The target is a bacterial FeoA family protein, one of a group associated with ferrous iron uptake.

Target sequence: MVPLAMCKEGEKVVVKGITGGRGIRTRLEGLGIVPGTVMEVLKSGPGPVVVKINGSRVALGFGEAMKIYVEEGA

Starting binder, a 117-residue nanobody: EVQLVESGGGLVQPGRSLTLSCAASGFTVSDYIMGWYRQAPGKQRELVAAIIGDTPAYADSVKGRFTISRDNAKNSIYLQMNSLRPEDTALYYCAAYEDDGDDDPYWGQGTQVTVSS

Predicted complex (target, then binder):
């Protein structure tokens, strides 16, 4: 289990948890990012991380990507 | 005005240790997300370790061997690298993310670490 920011391009990952306060949790939930969400890493840092969720591309800042914990697999 | 200066790299034998330092100016390290990246020849730059607030995180390839730390009095971060392996050979960069890292980070010039017999 590692932060999303540590994942490599092309990895398919499953959200295991989100750290941080209600504000970031609410924002990520609005983007469809909750425990159990499957994502494919399209672009890794050092800048923003881009993931694919249900066919849509979502860009996440590094700080957000460090607060989303994932496991490899889908 | 933001400046990051890495030091502490060198040539070491496998299994030995090195400590990298990154001295920051133009900002307070505790207010930024700070990280260490490395880039081996022919490879993309990769995140090795980062610290947000007081919480460190590590790439799986270095977990248990490397430790990131911050010294607020010296406005610096460090990377303690133990049990070095030849695959740790790379140019190591300090990075600083303003705000929540919505933009690319600031970079230092890097310090070379070479692990070879």
């Amino acid at each position: 289990m590692v932060p999303l920011a540590m994942c490599k391009e092309g990895e398919k990952v499953v959200v295991k948890g989100i750290t941080g306060g209600r504000g970031i949790r609410t924002r990520l939930e609005g983007l469809g990012i909750v425990p159990g969400t499957v994502m494919e890493v399209l672009k890794s840092g050092p800048g923003p991380v881009v993931v694919k969720i249900n066919g849509s591309r979502v860009a996440l800042g590094f700080g957000e990507a460090m607060k989303i914990y994932v496991e490899e697999g889908a | 005005e933001v400046q990051l200066v890495e030091s502490g790299g060198g040539l070491v034998q496998p299994g030995r240790s090195l400590t990298l330092s990154c001295a920051a100016s133009g900002f307070t390290v505790s207010d930024y997300i700070m990280g260490w990246y490395r880039q081996a020849p022919g490879k993309q730059r990769e995140l090795v370790a980062a610290i947000i607030g007081d919480t460190p995180a590590y790439a799986d390839s270095v977990k248990g061997r490397f430790t990131i730390s911050r010294d607020n009095a010296k406005n610096s971060i460090y990377l303690q690298m133990n049990s070095l392996r030849p695959e740790d050979t790379a140019l190591y960069y300090c990075a600083a993310y303003e705000d929540d890292g919505d933009d690319d980070p600031y970079w230092g010039q890097g310090t070379q670490v070479t692990v070879s017999s």

The site on the target combines helix residues, including M6, F62 and M66, with a loop around P46. Numbering is sequential along each chain and follows no antibody scheme. All structures and binding outcomes here are computed predictions, not measurements. Each step changes the best design so far, and only a change that ranks higher is carried forward.

## Step 1: Y97F

Binder Y97, in CDR3, packs against target P46 and F62 and hydrogen-bonds to the P46 backbone. Where does Y97F stand relative to the starting design in predicted binding?

Result: Behind it. The model cannot place the variant reliably. Since phenylalanine lacks only the hydroxyl, that group probably helps support the interface.

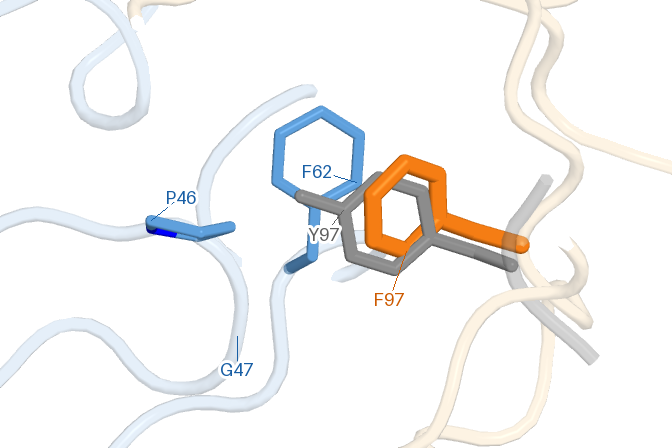
Y97F beside target P46, G47 and F62, with the old side chain gray, the new one orange and target residues blue. These views use one predicted model apiece and draw its polar contacts as dashes; the text counts only contacts that most of the models share.

## Step 2: Y58F

Binder Y58, in CDR2, only grazes target M6. Is Y58F predicted to bind more strongly?

Result: No, it appears comparable, so Y58 stays. F58 brushes target V2 and M6, suggesting that the hydroxyl matters little at this edge.

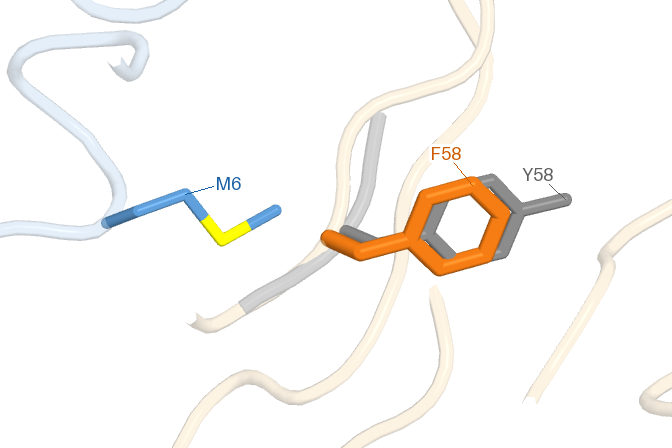
Y58F beside target M6.

## Step 3: P105K

Binder P105, in CDR3, rests against target P46. Would P105K strengthen the binder's grip?

Result: No, the predicted grip weakens. No dependable bound structure emerges. A flexible, charged lysine may be a poor substitute for a ring that restrains the loop.

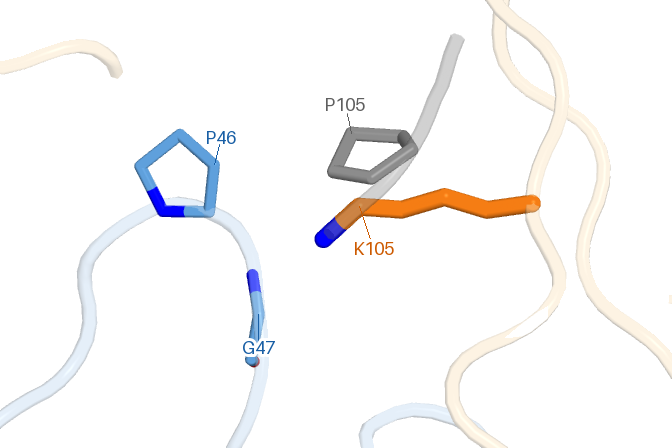
P105K beside target P46 and G47.

## Step 4: D103Y

Binder D103, in CDR3, has no consistent contact with the target. Does D103Y hold on as well as before?

Result: Yes, it is predicted to hold even better, and the change is carried forward. Y103 lies against target G47, P48, L60 and G61 and forms a backbone hydrogen bond with G47. Its broad ring probably suits this uncharged patch, where glycines leave the backbone accessible.

Elsewhere, binder I33, I52 and A57 gain contacts with target G63, K67 and M6, respectively. Binder G101 loses its backbone hydrogen bond to target F62, and binder P105 no longer rests on target P46.

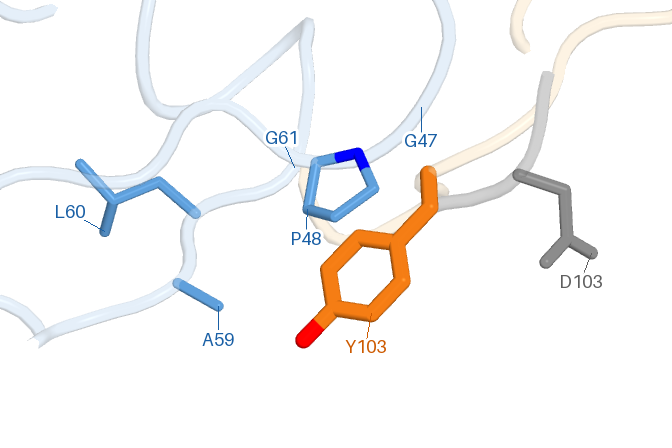
D103Y beside target G47, P48, A59, L60 and G61.

## Step 5: A59L

Binder A59, in CDR2, makes only glancing contact with target M6. With A59L, is binding tightened or loosened?

Result: Loosened, according to the prediction. L59 still just skims target M6, while binder L47 gains contact with target A5. These contacts do not explain the decline.

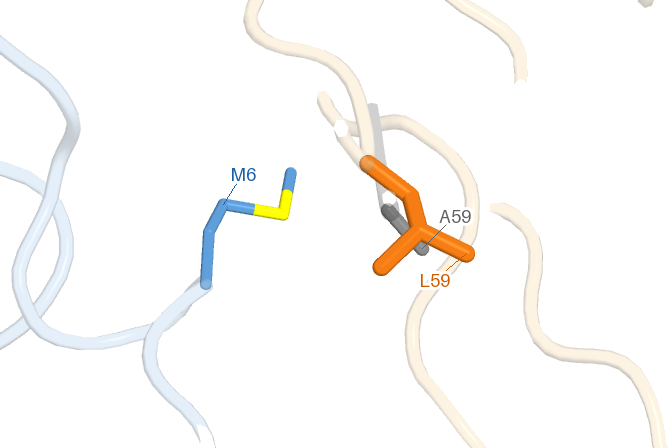
Binder change A59L beside target M6.

## Step 6: A57Y

Binder A57, in CDR2, sits against target P3 and M6. Where does A57Y stand relative to the best design so far?

Result: Level with it in predicted binding, so A57 stays. Y57 keeps both contacts, reaches target M66 and hydrogen-bonds to target Y69, while binder Y103 picks up target A59. However, binder I33, A50 and I52 lose contact with target G63, M66 and K67, respectively. The gains and losses plausibly cancel.

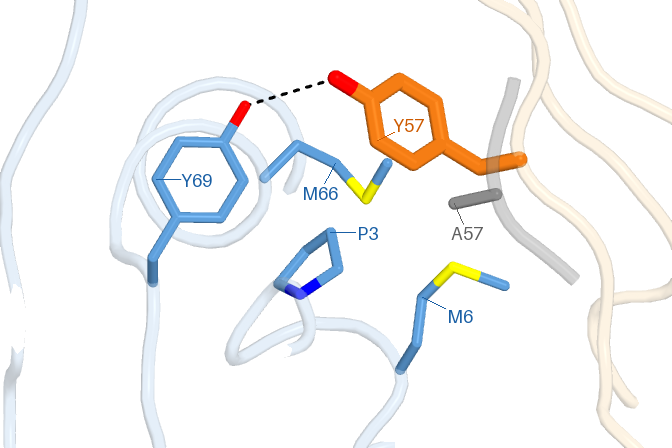
A57Y beside target P3, M6, M66 and Y69.

## Step 7: Y103P

Binder Y103 covers target G47, P48, L60 and G61, with a backbone hydrogen bond to G47. Is Y103P predicted to bind more strongly?

Result: No, it appears to bind far more weakly. Its placement on the target is uncertain. Proline removes both the aromatic ring and the backbone NH, and may also distort the loop.

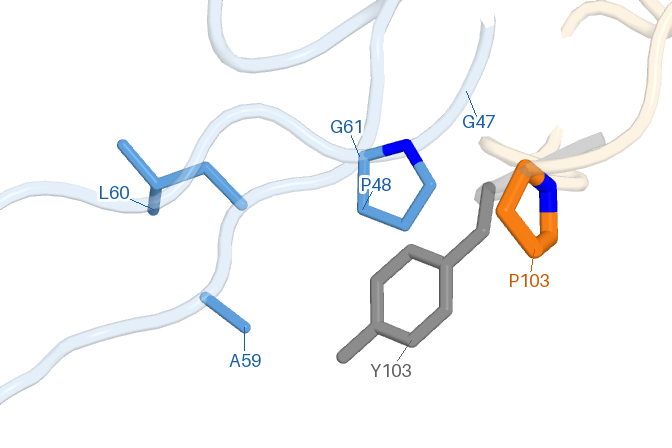
Y103P beside target G47, P48, A59, L60 and G61.

## Step 8: Y97R

In the best design so far, binder Y97 leans on target F62. Would Y97R strengthen the grip?

Result: No, it greatly weakens the predicted grip. The model settles on no convincing complex. Arginine probably fits poorly because it brings a charge to a nonpolar spot where aromatic rings meet.

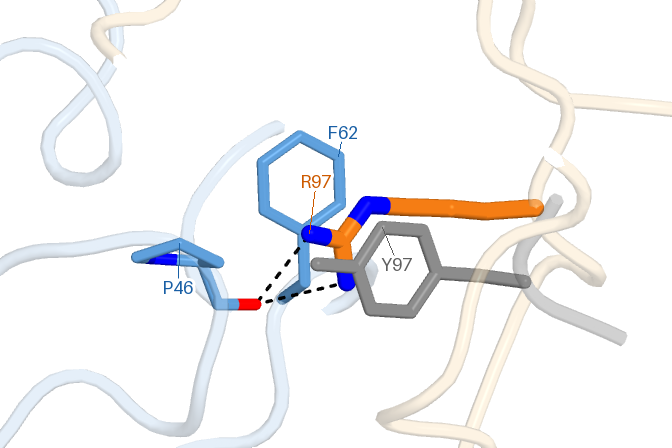
Y97R beside target P46 and F62.

## Step 9: A50L

Binder A50, in CDR2, nestles against target F62 and M66. Does A50L hold on as well as before?

Result: No, it is predicted to hold far less well. There is no trustworthy structure to inspect. Leucine is also nonpolar, so size is the likely problem: the space may admit little more than a methyl group.

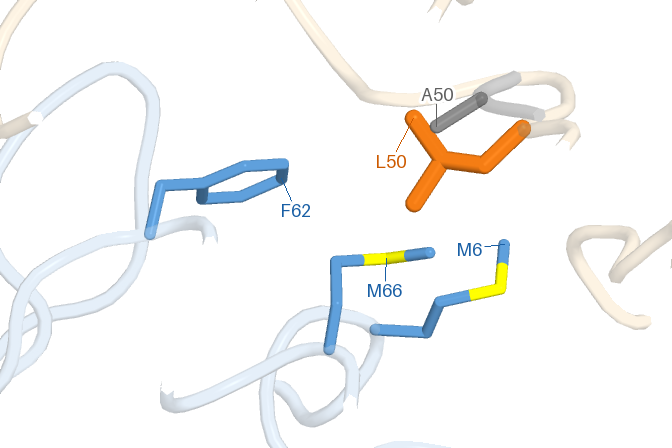
A50L beside target M6, F62 and M66.

## Step 10: G101P

Binder G101, in CDR3, lightly brushes target G61 and E64. With G101P, is binding tightened or loosened?

Result: Greatly loosened, the model predicts. The bound arrangement is unresolved. Proline restricts backbone angles and may keep this part of CDR3 from following the target's surface.

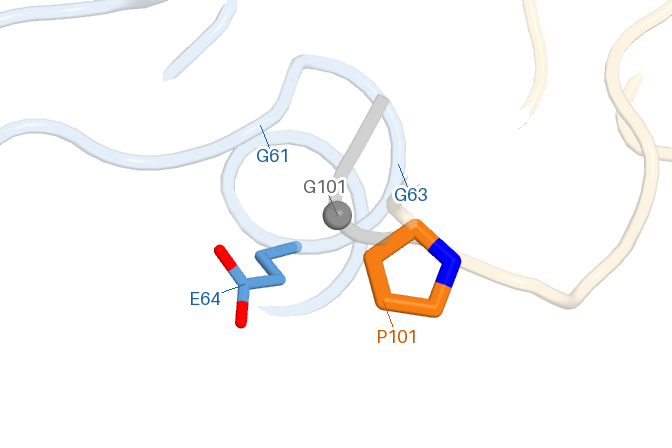
G101P beside target G61, G63 and E64.

## Step 11: G101Y

Binder G101 has no side chain and scarcely reaches target G61 and E64. Where does G101Y stand relative to the best design so far?

Result: Ahead in predicted binding, so it joins D103Y. Y101 packs against target R27 and E64, although binder I33 loses contact with target G63. The ring probably gains by covering the carbon stems of those charged side chains. Glycine itself is evidently dispensable here, which supports a backbone explanation for proline's effect.

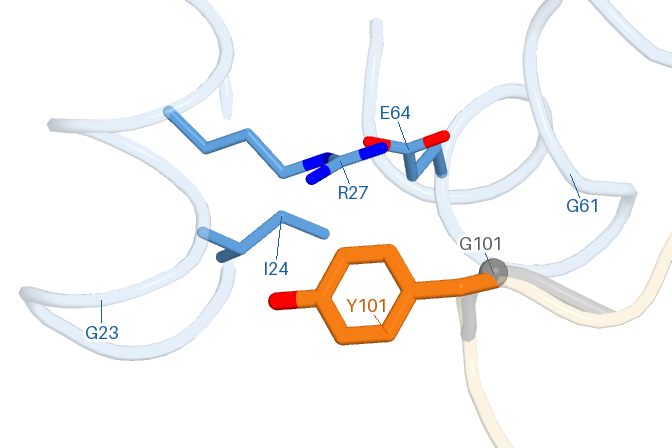
G101Y beside target G23, I24, R27, G61 and E64.

## Step 12: Y103D

With Y101 in place, binder Y103 contacts target P48, L60 and G61. Is Y103D, which restores the starting residue, predicted to bind more strongly?

Result: No, it appears to bind more weakly. D103 touches target G47 and P48 but not L60 or G61. A short, charged side chain seems unable to cover the patch as tyrosine does.

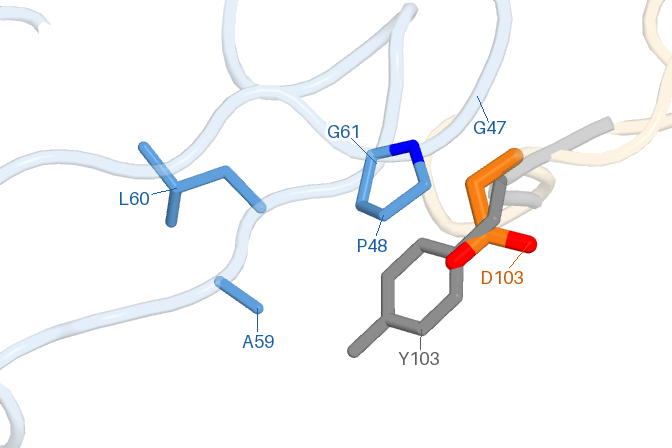
Y103D beside target G47, P48, A59, L60 and G61.

## Step 13: D100P

Binder D100, in CDR3, contacts target I24, G63 and K67. It also forms a salt bridge with K67 and backbone hydrogen bonds with target G63 and E64. Would D100P strengthen the grip?

Result: No, the modelled grip weakens. P100 retains the backbone bonds and the G63 contact, but loses I24 and K67. The missing charge pair and reduced packing are the likely costs.

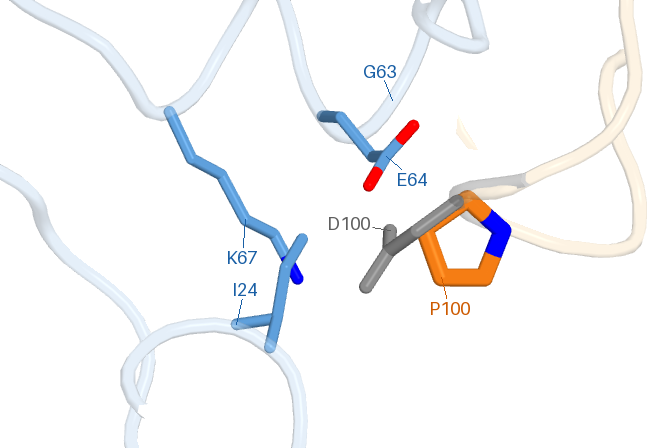
D100P beside target I24, G63, E64 and K67.

## Step 14: Y97F

Binder Y97 still rests on target F62, now in a design carrying Y101 and Y103. Does Y97F hold on as well in this setting?

Result: No, it is expected to hold less well. F97 keeps the F62 contact, but binder Y37 loses its packing against target P46. The hydroxyl may help organize the neighboring interface, even with no direct hydrogen bond to the target evident here.

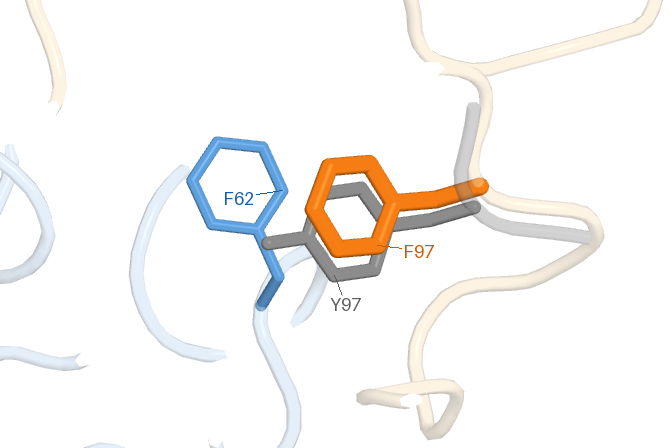
Y97F beside target F62.

## Step 15: D102H

Binder D102, in CDR3, shares a backbone hydrogen bond with target F62. With D102H, is binding tightened or loosened?

Result: Loosened, going by the model. H102 makes the same bond, so the contacts leave the result unexplained. Aspartate might help through loop shape or overall charge.

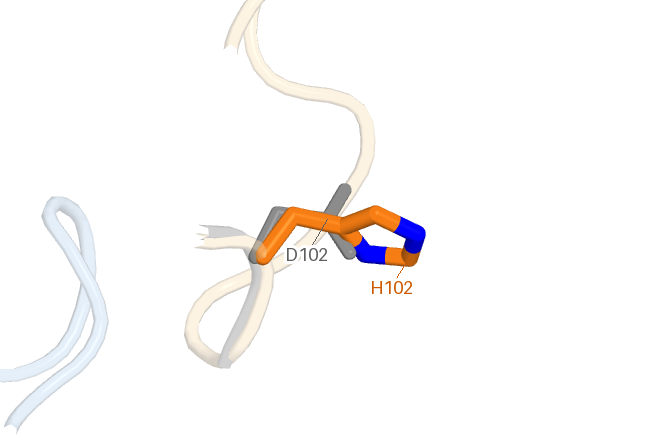
D102H, with no target residue close enough to be drawn.

## Step 16: Y103L

Binder Y103 spans target P48, L60 and G61. Where does Y103L stand relative to the best design so far?

Result: Behind it in predicted binding. L103 retains only the P48 contact. Being nonpolar is apparently not enough, and the reach and flat face of tyrosine probably matter.

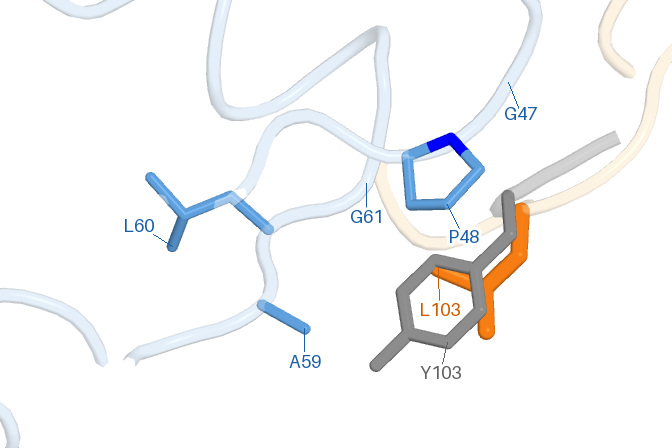
Y103L beside target G47, P48, A59, L60 and G61.

## Step 17: I52L

Binder I52, in CDR2, lies against target M66 and K67. Is I52L predicted to bind more strongly?

Result: Yes, it appears to, and the change is kept. L52 touches the same residues, so the contacts alone do not explain the gain. Moving the side chain's branch farther from the backbone may improve its fit against the helix.

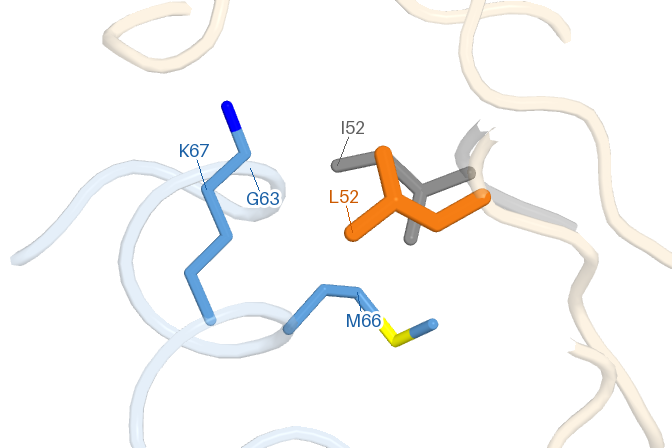
I52L beside target G63, M66 and K67.

## Step 18: Y103D

With L52 in place, binder Y103 lies across target G47, P48, L60 and G61. Would Y103D strengthen the grip here?

Result: No, the predicted grip is far weaker. D103 contacts only P48, suggesting that binder L52 and Y101 cannot make up for leaving the rest of this patch uncovered.

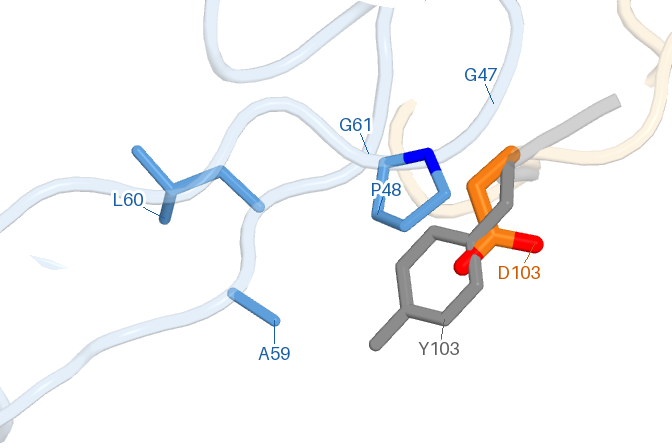
Y103D beside target G47, P48, A59, L60 and G61.

## What this target wants from a binder

The best design overall comes from step 17 and carries I52L, G101Y and D103Y. It ranks far above the start in predicted binding, and its interface is modelled with confidence.

Final sequence: EVQLVESGGGLVQPGRSLTLSCAASGFTVSDYIMGWYRQAPGKQRELVAAILGDTPAYADSVKGRFTISRDNAKNSIYLQMNSLRPEDTALYYCAAYEDDYDYDPYWGQGTQVTVSS

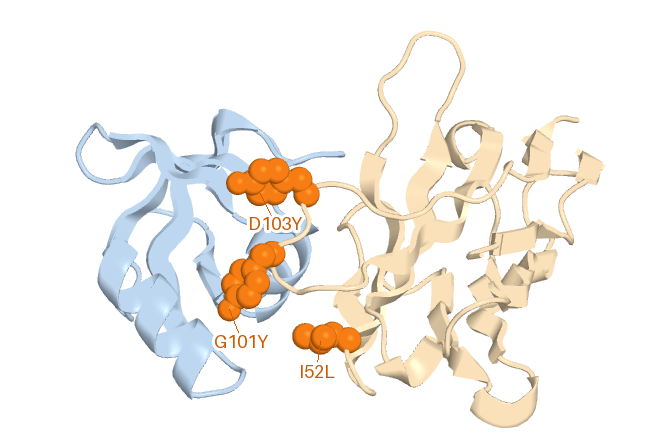
The whole final complex, with the target pale blue, the binder pale orange and side chains that differ from the start as orange spheres.

The predictions favor a nonpolar surface around target F62 and M66. On the binder, that means a small alanine at 50, leucine over isoleucine at 52, and tyrosine, hydroxyl included, at 97. Binder I33, L47 and A57 extend this surface, while framework residues Y37, R45 and W107 meet target P46.

In CDR3, they favor tyrosine at 103 to cover target G47, P48, L60 and G61, and tyrosine at 101 against target R27 and E64. Binder D100 and D102 hydrogen-bond through their backbones to the helix at target F62 to E64, and D100 also pairs its charge with target K67.

The changes to avoid in the binder, by these predictions, are proline at 100, 101 or 103, aspartate or leucine at 103, leucine at 50 or 59, phenylalanine or arginine at 97, histidine at 102 and lysine at 105. Tyrosine at 57 and phenylalanine at 58 offer no predicted gain.